User: The target is a lipocalin-like domain-containing protein from an Alphaproteobacteria bacterium.

Target sequence: MGIKLEELDGRYEIRSETSDGGPYRINGDGVTEVKDGRTYRKDQNGFIWESRFSISGKDKIMLESTLDPSLADEDFFIKDNKNNLTREKVTYKGELIVREERGRLVLRGEIKHGIVTTRITMTRINA

Starting nanobody, numbered sequentially: QVKLEESGGGSVQTGGSLRLTCAASGRNVSKYALGWFRQAPGKEREFVSGITNRGIPIGYADSVKGRFTISRDNAKNTVDLQMNSLKPEDTAIYYCAALEEETPHLFIGYKVYWGQGTQVTVSS

This is the structural model for those sequences.
Amino acid sequence: MGIKLEELDGRYEIRSETSDGGPYRINGDGVTEVKDGRTYRKDQNGFIWESRFSISGKDKIMLESTLDPSLADEDFFIKDNKNNLTREKVTYKGELIVREERGRLVLRGEIKHGIVTTRITMTRINA
Amino acid sequence: QVKLEESGGGSVQTGGSLRLTCAASGRNVSKYALGWFRQAPGKEREFVSGITNRGIPIGYADSVKGRFTISRDNAKNTVDLQMNSLKPEDTAIYYCAALEEETPHLFIGYKVYWGQGTQVTVSS
């Protein structure tokens, strides 16, 4: 019995931590809305994050996140998947494992950005 | 505030070598990644190479890979770019850059602080 895309809808707490090869550092916690397998966020620096989920297996989903710096200050750069710095938008990909923990849907996995690894846990608040 | 002072630019012939040096100073400069960007006439500024405060290269642009080497001396707060096998296409203003991690996107997003630039001209 595989998960269907619309079953991902809801409000999620996001916890993440990131490493460049050294110790992991906590990025901070957040809340986001998933609707029709999509999220949208504009951060404090003007970066636009758009994410899209797709079903990739029975208990697996693919997360594609596009980071667009076009509205940020021109001195802001982002790392692409070849470990270069760019002002062009970049799509990052990661596979998340879907589990039910204590009656809540939990999405857990990693995204790679060149030598950078971000571990992500998304826990649905509303079922 | 970070200050960046480039040196070592100049003119060389194709196949030649140059070594650029950038002296970084200012508050918490030892915690910044450092790097080099370049801007050729009529083109946008592009990333060349960067190096973390732990001395790990961030990367090299494909067009310079195998020819340029970045290195860093934390005791002197300098970053060097050794440029070998230079080509006319390497002609540009080279900018030293300090790379400040932006929160909350650690190691992905950077605010860049620029030096004044040093001209490199490679003739055929």
């Amino acid at each position: 019995m595989g998960i269907k895309l619309e079953e991902l809808d809801g409000r999620y707490e996001i916890r993440s931590e990131t490493s460049d090869g050294g110790p992991y550092r906590i990025n901070g916690d957040g809340v986001t809305e998933v609707k029709d397998g999509r999220t949208y966020r504009k951060d404090q620096n003007g970066f636009i994050w758009e994410s899209r989920f797709s079903i990739s297996g029975k208990d697996k989903i693919m997360l594609e996140s596009t980071l667009d710096p076009s509205l940020a200050d021109e001195d802001f750069f982002i790392k692409d998947n070849k470990n270069n710095l760019t002002r062009e938008k970049v799509t990052y990909k990661g596979e998340l494992i879907v589990r039910e923990e204590r009656g809540r849907l939990v999405l857990r996995g990693e995204i790679k950005h060149g030598i950078v690894t971000t571990r992500i846990t998304m826990t649905r608040i509303n079922a | 505030q970070v200050k960046l002072e480039e040196s070592g630019g100049g003119s060389v012939q194709t196949g030649g070598s140059l070594r650029l040096t950038c002296a970084a100073s200012g508050r918490n400069v030892s915690k910044y990644a450092l790097g080099w960007f370049r801007q050729a006439p009529g083109k946008e500024r592009e990333f060349v190479s960067g190096i973390t405060n732990r001395g790990i290269p961030i990367g090299y642009a494909d067009s310079v890979k195998g020819r340029f080497t970045i290195s860093r001396d934390n005791a002197k707060n300098t970053v060097d770019l050794q440029m070998n096998s230079l080509k006319p296409e390497d002609t540009a203003i080279y900018y030293c850059a300090a790379l400040e991690e932006e929160t909350p996107h650690l190691f992905i997003g950077y605010k860049v602080y620029w030096g004044q630039g040093t001209q490199v001209t490679v003739s055929s």

All structures and binding effects here are computed rather than measured.

What does Ile58Val/Pro104Asp/Val112Phe do to the nanobody?

Expert: Predicted affinity is far lower. The binder's Val112 originally pairs backbones with target Asp75 and rests against target Phe77. A bulky phenylalanine might disturb this, but the mutant has no reliable modelled pose, so the cause is uncertain.

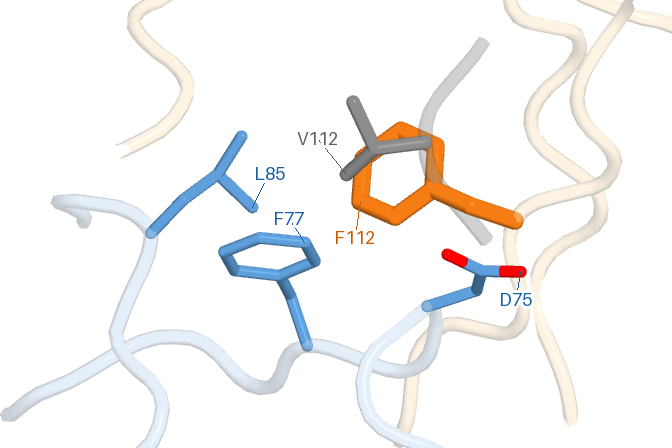
Val112Phe near target Asp75, Phe77 and Leu85, with the old side chain gray, the new one orange and target residues blue. The close-ups each come from a single predicted structure, whose polar contacts are dashed; some don't hold up in repeat predictions, and the text doesn't count them.

User: What about Leu106Ser/Ile108Asn/Lys111Asn?

Expert: It brings a large predicted loss. In CDR3, Ser106 hydrogen-bonds to target Asp43 but gives up leucine's contact with target Arg25, while Asn108 loses isoleucine's contact with target His113. Polar groups may be poor substitutes for this hydrophobic packing.

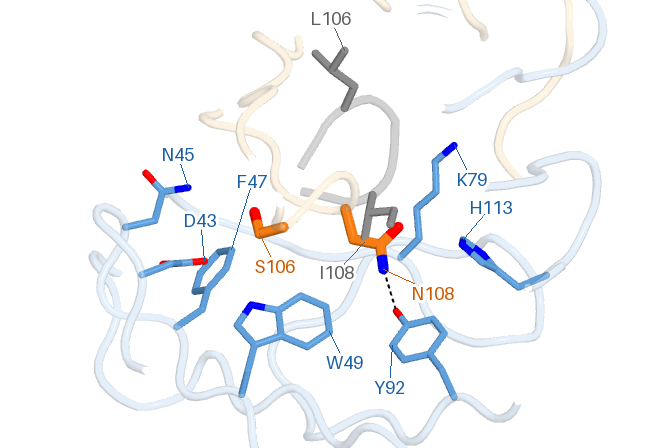
Ile108Asn and Leu106Ser with target Asp43, Trp49, Lys79 and His113.

User: And Ile58Met/Phe107Gly?

Expert: Predicted affinity increases, making this the current lead. Removing the binder's Phe107 ring sacrifices packing around target Thr18, Asp20 and Arg25, but Gly107 makes a backbone hydrogen bond to target Lys79, and binder residues 104 and 105 bond to target Asn27. Glycine may let CDR3 settle better, though Met58, only grazing the target, could contribute.

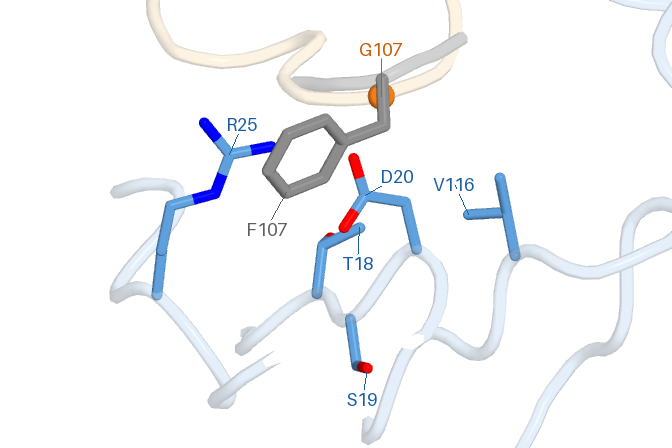
Phe107Gly beside target Thr18, Asp20, Arg25 and Val116.

User: What does Thr103Asp/Pro104Asp/His105Pro/Ile108Val do to that lead?

Expert: It gives a predicted gain and becomes the current lead. The binder's Asp103 hydrogen-bonds to the backbone of target Gly28, Asp104 lies against target Trp49, and Val108 meets target Tyr92 and His113. Binder Leu106 shifts from target Arg25 to Trp49 and Tyr92, an aromatic surface suited to leucine. No single mutation can be credited.

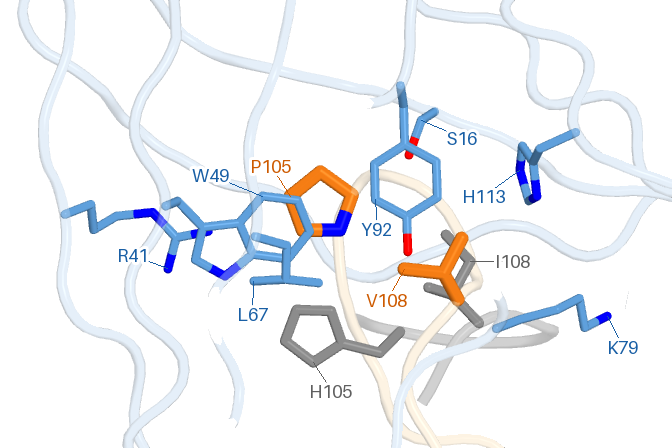
Ile108Val and His105Pro with target Ser16, Trp49, Tyr92 and His113.

User: How does Gly59His/Asp104Ile/Val112Glu compare?

Expert: Predicted affinity decreases sharply. In the current lead, Asp104 touches target Trp49 and Val112 touches target Phe77, where glutamate's charge could be unwelcome. With no dependable pose for the mutant, that remains a guess.

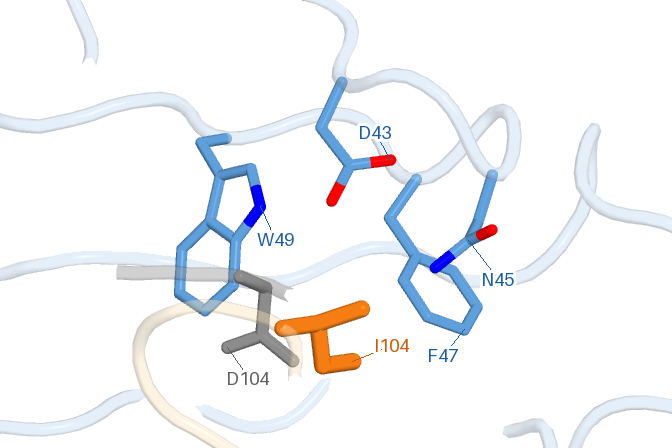
Asp104Ile near target Asp43, Asn45, Phe47 and Trp49.

User: And Leu99Met/Glu101Gln/Asp104Gln/Val112Pro?

Expert: The predicted loss is large. Neutral Gln101 cannot keep the binder's salt bridge to target Arg25, and Gln104 leaves target Asn27 and Trp49. Pro112, lacking an amide hydrogen, loses the backbone pairing with target Asp75. Any of these could be costly.

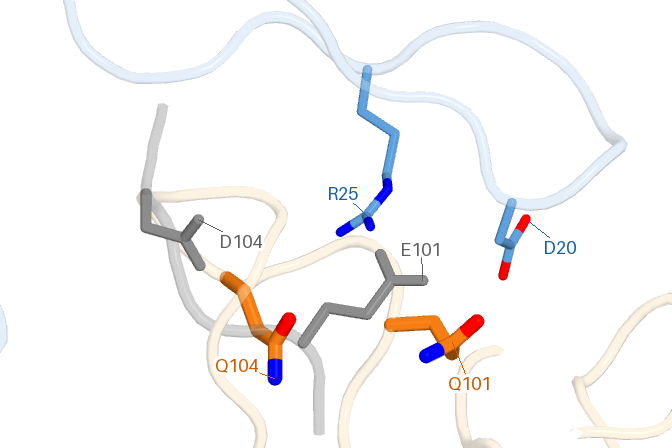
Asp104Gln and Glu101Gln near target Asp20 and Arg25, with the old binder laid onto the new pose.

User: What happens with Pro105Asp/Gly107Pro/Tyr110Gly?

Expert: Predicted affinity is much lower. The binder's Asp105 loses proline's contacts with target Ser16 and Trp49. Gly110 still pairs backbones with target Phe77 but has no side chain to cover target Lys79 and Leu85. Proline at binder position 107 may also restrict the loop.

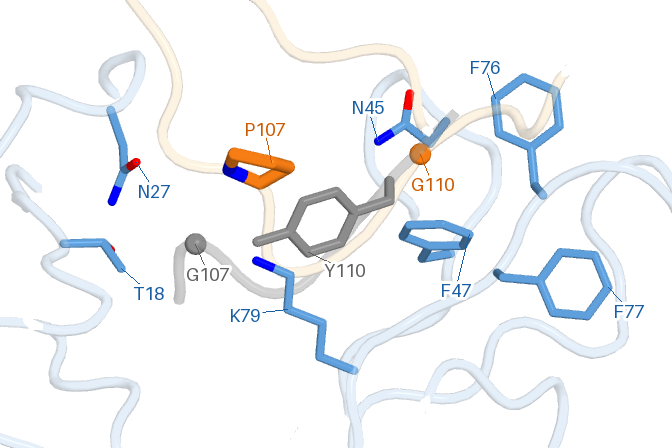
Tyr110Gly and Gly107Pro with target Thr18, Asn27, Phe77 and Lys79.

User: What about Pro57Val/Pro105Leu/Tyr110Ile?

Expert: Predicted affinity is essentially unchanged, so the current lead stays. The binder's Leu105 trades target Trp49 for Ile14, Asp29 and Gly30. Ile110 still covers target Lys79 and Leu85, suggesting that tyrosine's hydrogen bond to Lys79 is dispensable.

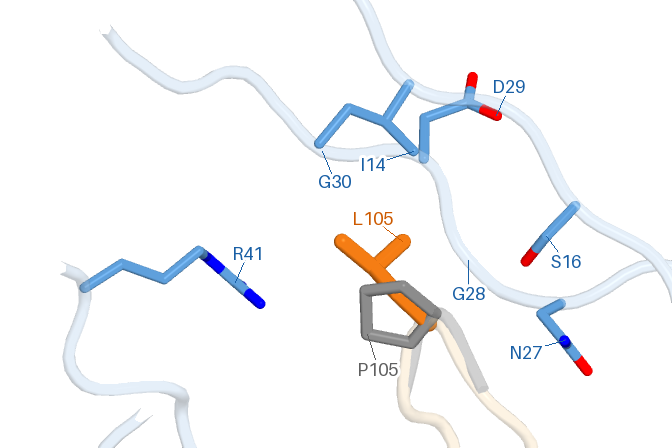
Pro105Leu with target Ile14, Ser16, Asp29 and Gly30.

User: And Thr52Leu/Gly59Pro/Leu106Pro/Tyr110Ser?

Expert: A large predicted loss follows. The binder's Pro106 loses leucine's packing with target Trp49 and Tyr92, and little Ser110 no longer covers target Lys79 and Leu85. New CDR2 contacts, from Leu52 to target Asp20 and Pro59 to target Lys82 and Asn83, apparently cannot compensate.

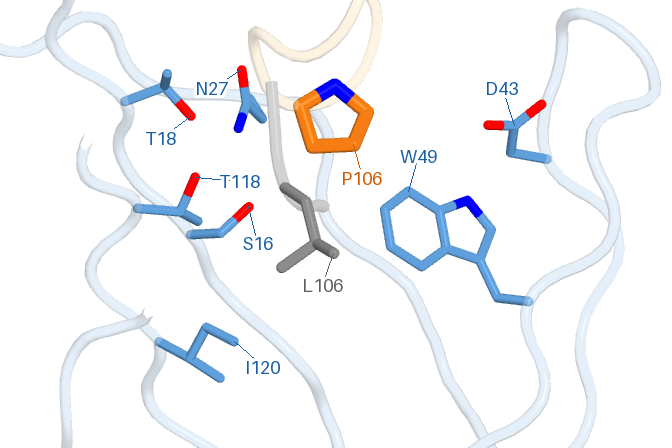
Leu106Pro near target Thr18, Asn27, Trp49 and Thr118.

User: What does Arg54Tyr/Glu102Leu/Gly109Leu do?

Expert: Predicted affinity is higher, and this becomes the current lead. Where the binder's Gly109 made little contact, leucine reaches a hydrophobic patch of target Phe47, Trp49, Leu67 and Ile78. In CDR2, Tyr54 settles against target Gly22 and Pro23. Binder Leu102 drops a hydrogen bond to target Asn45 but stays against Phe76. Added nonpolar contact plausibly helps, though the mutations' shares are unknown.

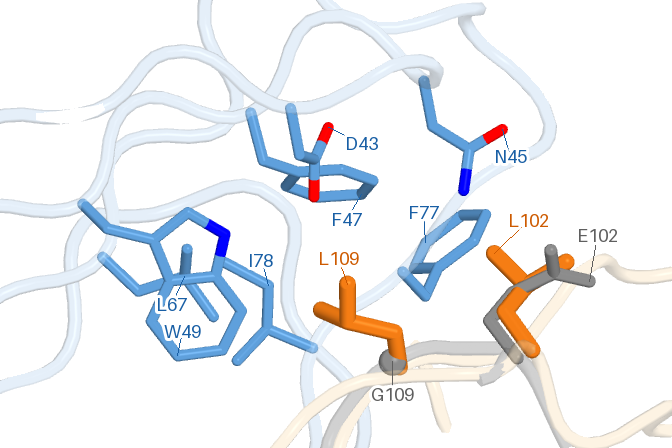
Gly109Leu and Glu102Leu with target Asn45, Phe47, Trp49, Leu67 and Ile78.

User: How does Tyr54Trp/Leu99Ile/Tyr110Val fare against it?

Expert: There is no appreciable predicted change, and the current lead stands. The binder's Trp54 still meets target Gly22 and Pro23, while Ile99 and Val110 both touch target Leu85. These hydrophobic replacements seem to do much the same jobs.

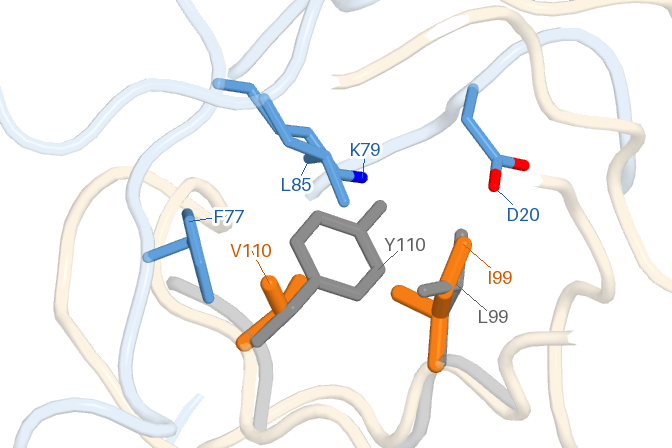
Tyr110Val and Leu99Ile near target Phe77, Lys79 and Leu85.

User: And Tyr54Gly/Asp104Leu/Leu106Ile?

Expert: Predicted affinity decreases greatly. The binder's Gly54 loses contact with the target, and Ile106 keeps touching target Trp49 and Tyr92 but loses backbone hydrogen bonds to target Thr18 and Thr118. Branching near the backbone may fit poorly here. Binder Leu104 retains aspartate's contacts, so they reveal no cost from removing that charge.

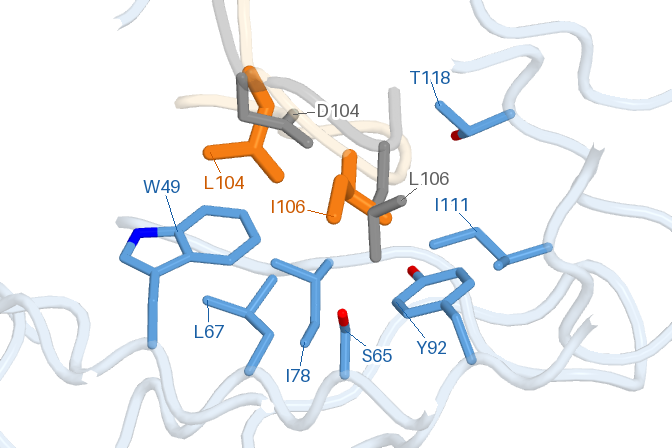
Leu106Ile and Asp104Leu with target Trp49, Tyr92, Ile111 and Thr118.

User: What about Pro105Gln/Val108Leu/Leu109Phe/Tyr110Phe?

Expert: Predicted affinity is lower. The binder's Gln105 adds hydrogen bonds to target Gly28, Asp29 and Arg41 but leaves Trp49, while Leu108 exchanges target Tyr92 for Val116. Both new phenylalanines preserve their predecessors' packing. The contacts don't clearly explain the loss.

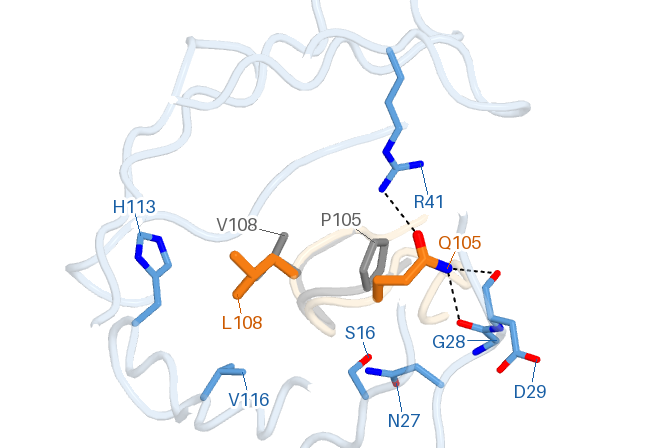
Pro105Gln and Val108Leu with target Gly28, Asp29, Arg41, His113 and Val116.

User: And Leu109Met/Tyr110Leu?

Expert: Predicted affinity holds about level, leaving the current lead in place. The binder's Met109 keeps target Phe47 and Trp49 but loses Leu67 and Ile78, so covering the whole patch seems optional. Binder Leu110 preserves the packing with target Lys79 and Leu85.

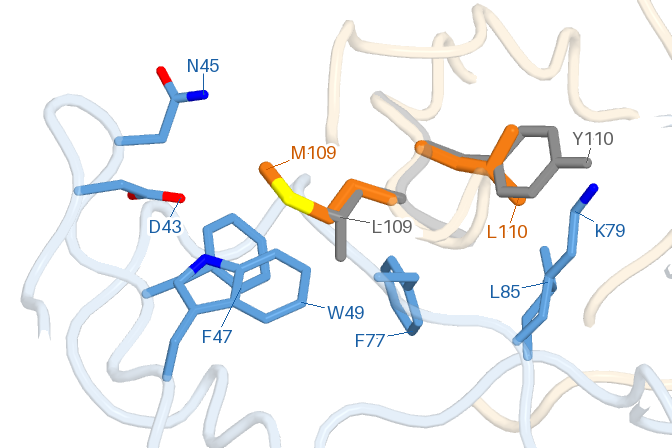
Leu109Met and Tyr110Leu with target Phe47, Trp49, Lys79 and Leu85.

User: What happens with Tyr54Leu/Pro57Ala/Gly59Leu/Asp104Tyr?

Expert: The result is a steep predicted loss. The binder's Leu54 and Ala57 make no stable contact, and Tyr104 only brushes target Asn27 and Trp49. Binder Leu59 reaches target Asn83, but neighboring Tyr60 loses its backbone hydrogen bond to target Asn84. Extra bulk at 59 or 104 may displace the loops.

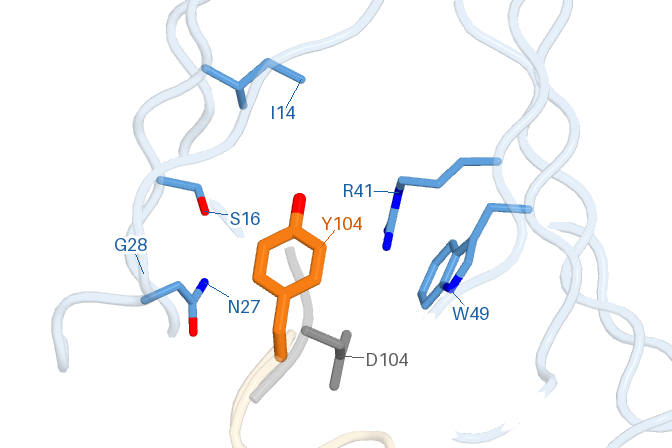
Asp104Tyr near target Ser16, Asn27, Arg41 and Trp49.

User: And Tyr54Arg/Leu109Ala?

Expert: Predicted affinity stays about the same, so the current lead is kept. The binder's Arg54 scarcely contacts the target, and Ala109 retains only target Phe47, while binder Leu102 gains target Asn45 and Phe47. Neither Tyr54 nor Leu109 therefore looks essential. Leu102 may matter more than its contacts first suggested, although it is never tested alone.

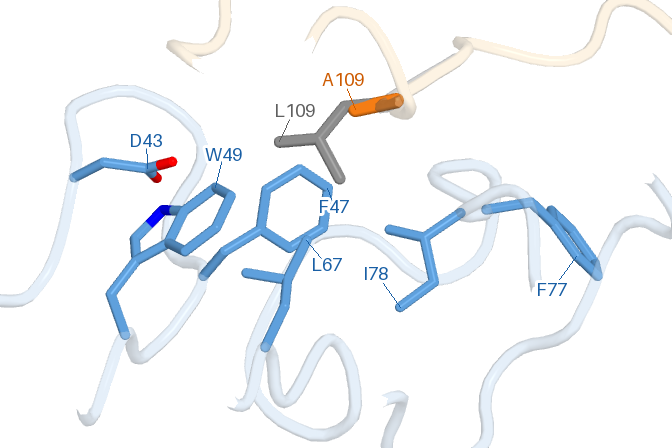
Leu109Ala with target Phe47, Trp49, Leu67 and Ile78.

User: What about Thr52Val/Glu101Gln/Leu106Asp/Tyr110Arg?

Expert: Predicted affinity is far lower. The binder's Asp106 forms a salt bridge with target Arg41 but loses Tyr92 and the bonds to Thr18 and Thr118. Binder Gln101 forfeits the salt bridge to target Arg25, and Arg110 puts a positive charge beside target Lys79. Repulsion and a charge among aromatic residues may both hurt.

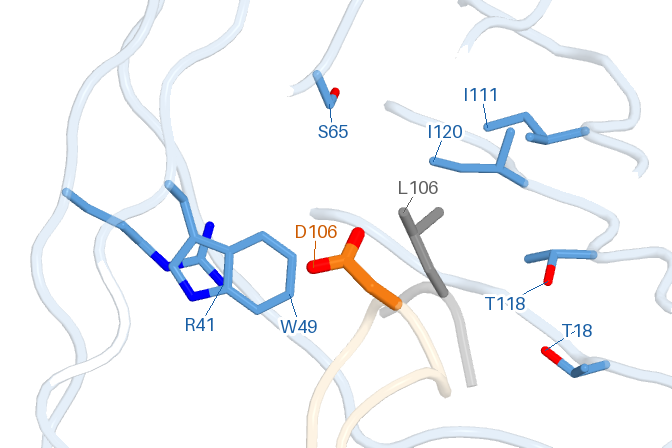
Leu106Asp with target Thr18, Arg41, Trp49 and Thr118.

User: And Ile56Trp/Gly107Tyr/Leu109His?

Expert: It produces a large predicted loss. The binder's Trp56 loses isoleucine's contact with target Gly21, and polar His109 bonds to target Asn45 while keeping only Phe47 of the hydrophobic patch. Binder Tyr107 lies against target Thr18, Asp20, Arg25 and Val116, much like the original phenylalanine, and may likewise hinder the loop's fit.

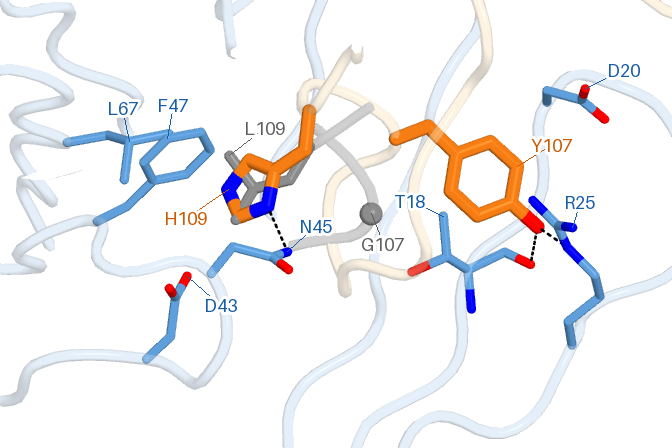
Leu109His and Gly107Tyr with target Thr18, Asp20, Arg25, Asn45 and Phe47.

User: Which design is best overall?

Expert: The current lead, combining Ile58Met/Phe107Gly, Thr103Asp/Pro104Asp/His105Pro/Ile108Val and Arg54Tyr/Glu102Leu/Gly109Leu. Its predicted affinity is far higher than the starting nanobody's, and its interface is confidently modelled.

Final sequence: QVKLEESGGGSVQTGGSLRLTCAASGRNVSKYALGWFRQAPGKEREFVSGITNYGIPMGYADSVKGRFTISRDNAKNTVDLQMNSLKPEDTAIYYCAALEELDDPLGVLYKVYWGQGTQVTVSS

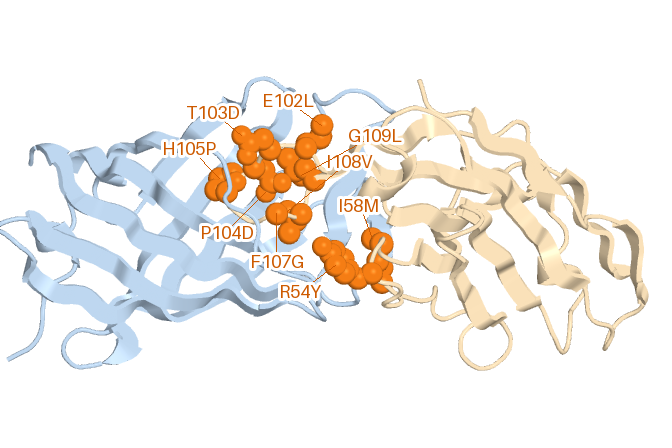
The final complex, with the target pale blue, the binder pale orange and side chains that differ from the start as orange spheres.

User: What does this target want from a binder?

Expert: The predictions favor a CDR3 whose residues 108, 110 and 112 pair backbones with target Lys79, Phe77 and Asp75, supported by framework Phe37, Phe47 and Trp114 around target Phe77 and Leu85.

On the binder, they favor leucine at 106 against target Trp49 and Tyr92, glycine at 107, and valine at 108 and 112. Glu101 supplies a salt bridge to target Arg25, Leu102 covers target Phe76, and Asp103 and Asp104 sit by target Gly28 and Asn27. Binder position 110 accepts tyrosine or an aliphatic side chain over target Leu85, 109 accepts leucine, methionine or alanine, and 54 and 105 allow some variety.

The predictions argue against replacing the binder's Gly59, Glu101, Asp104, Leu106 or Val112, putting a ring at 107, or making 110 tiny or positively charged. Because mutations always come in groups, these preferences are inferences about combinations rather than isolated effects.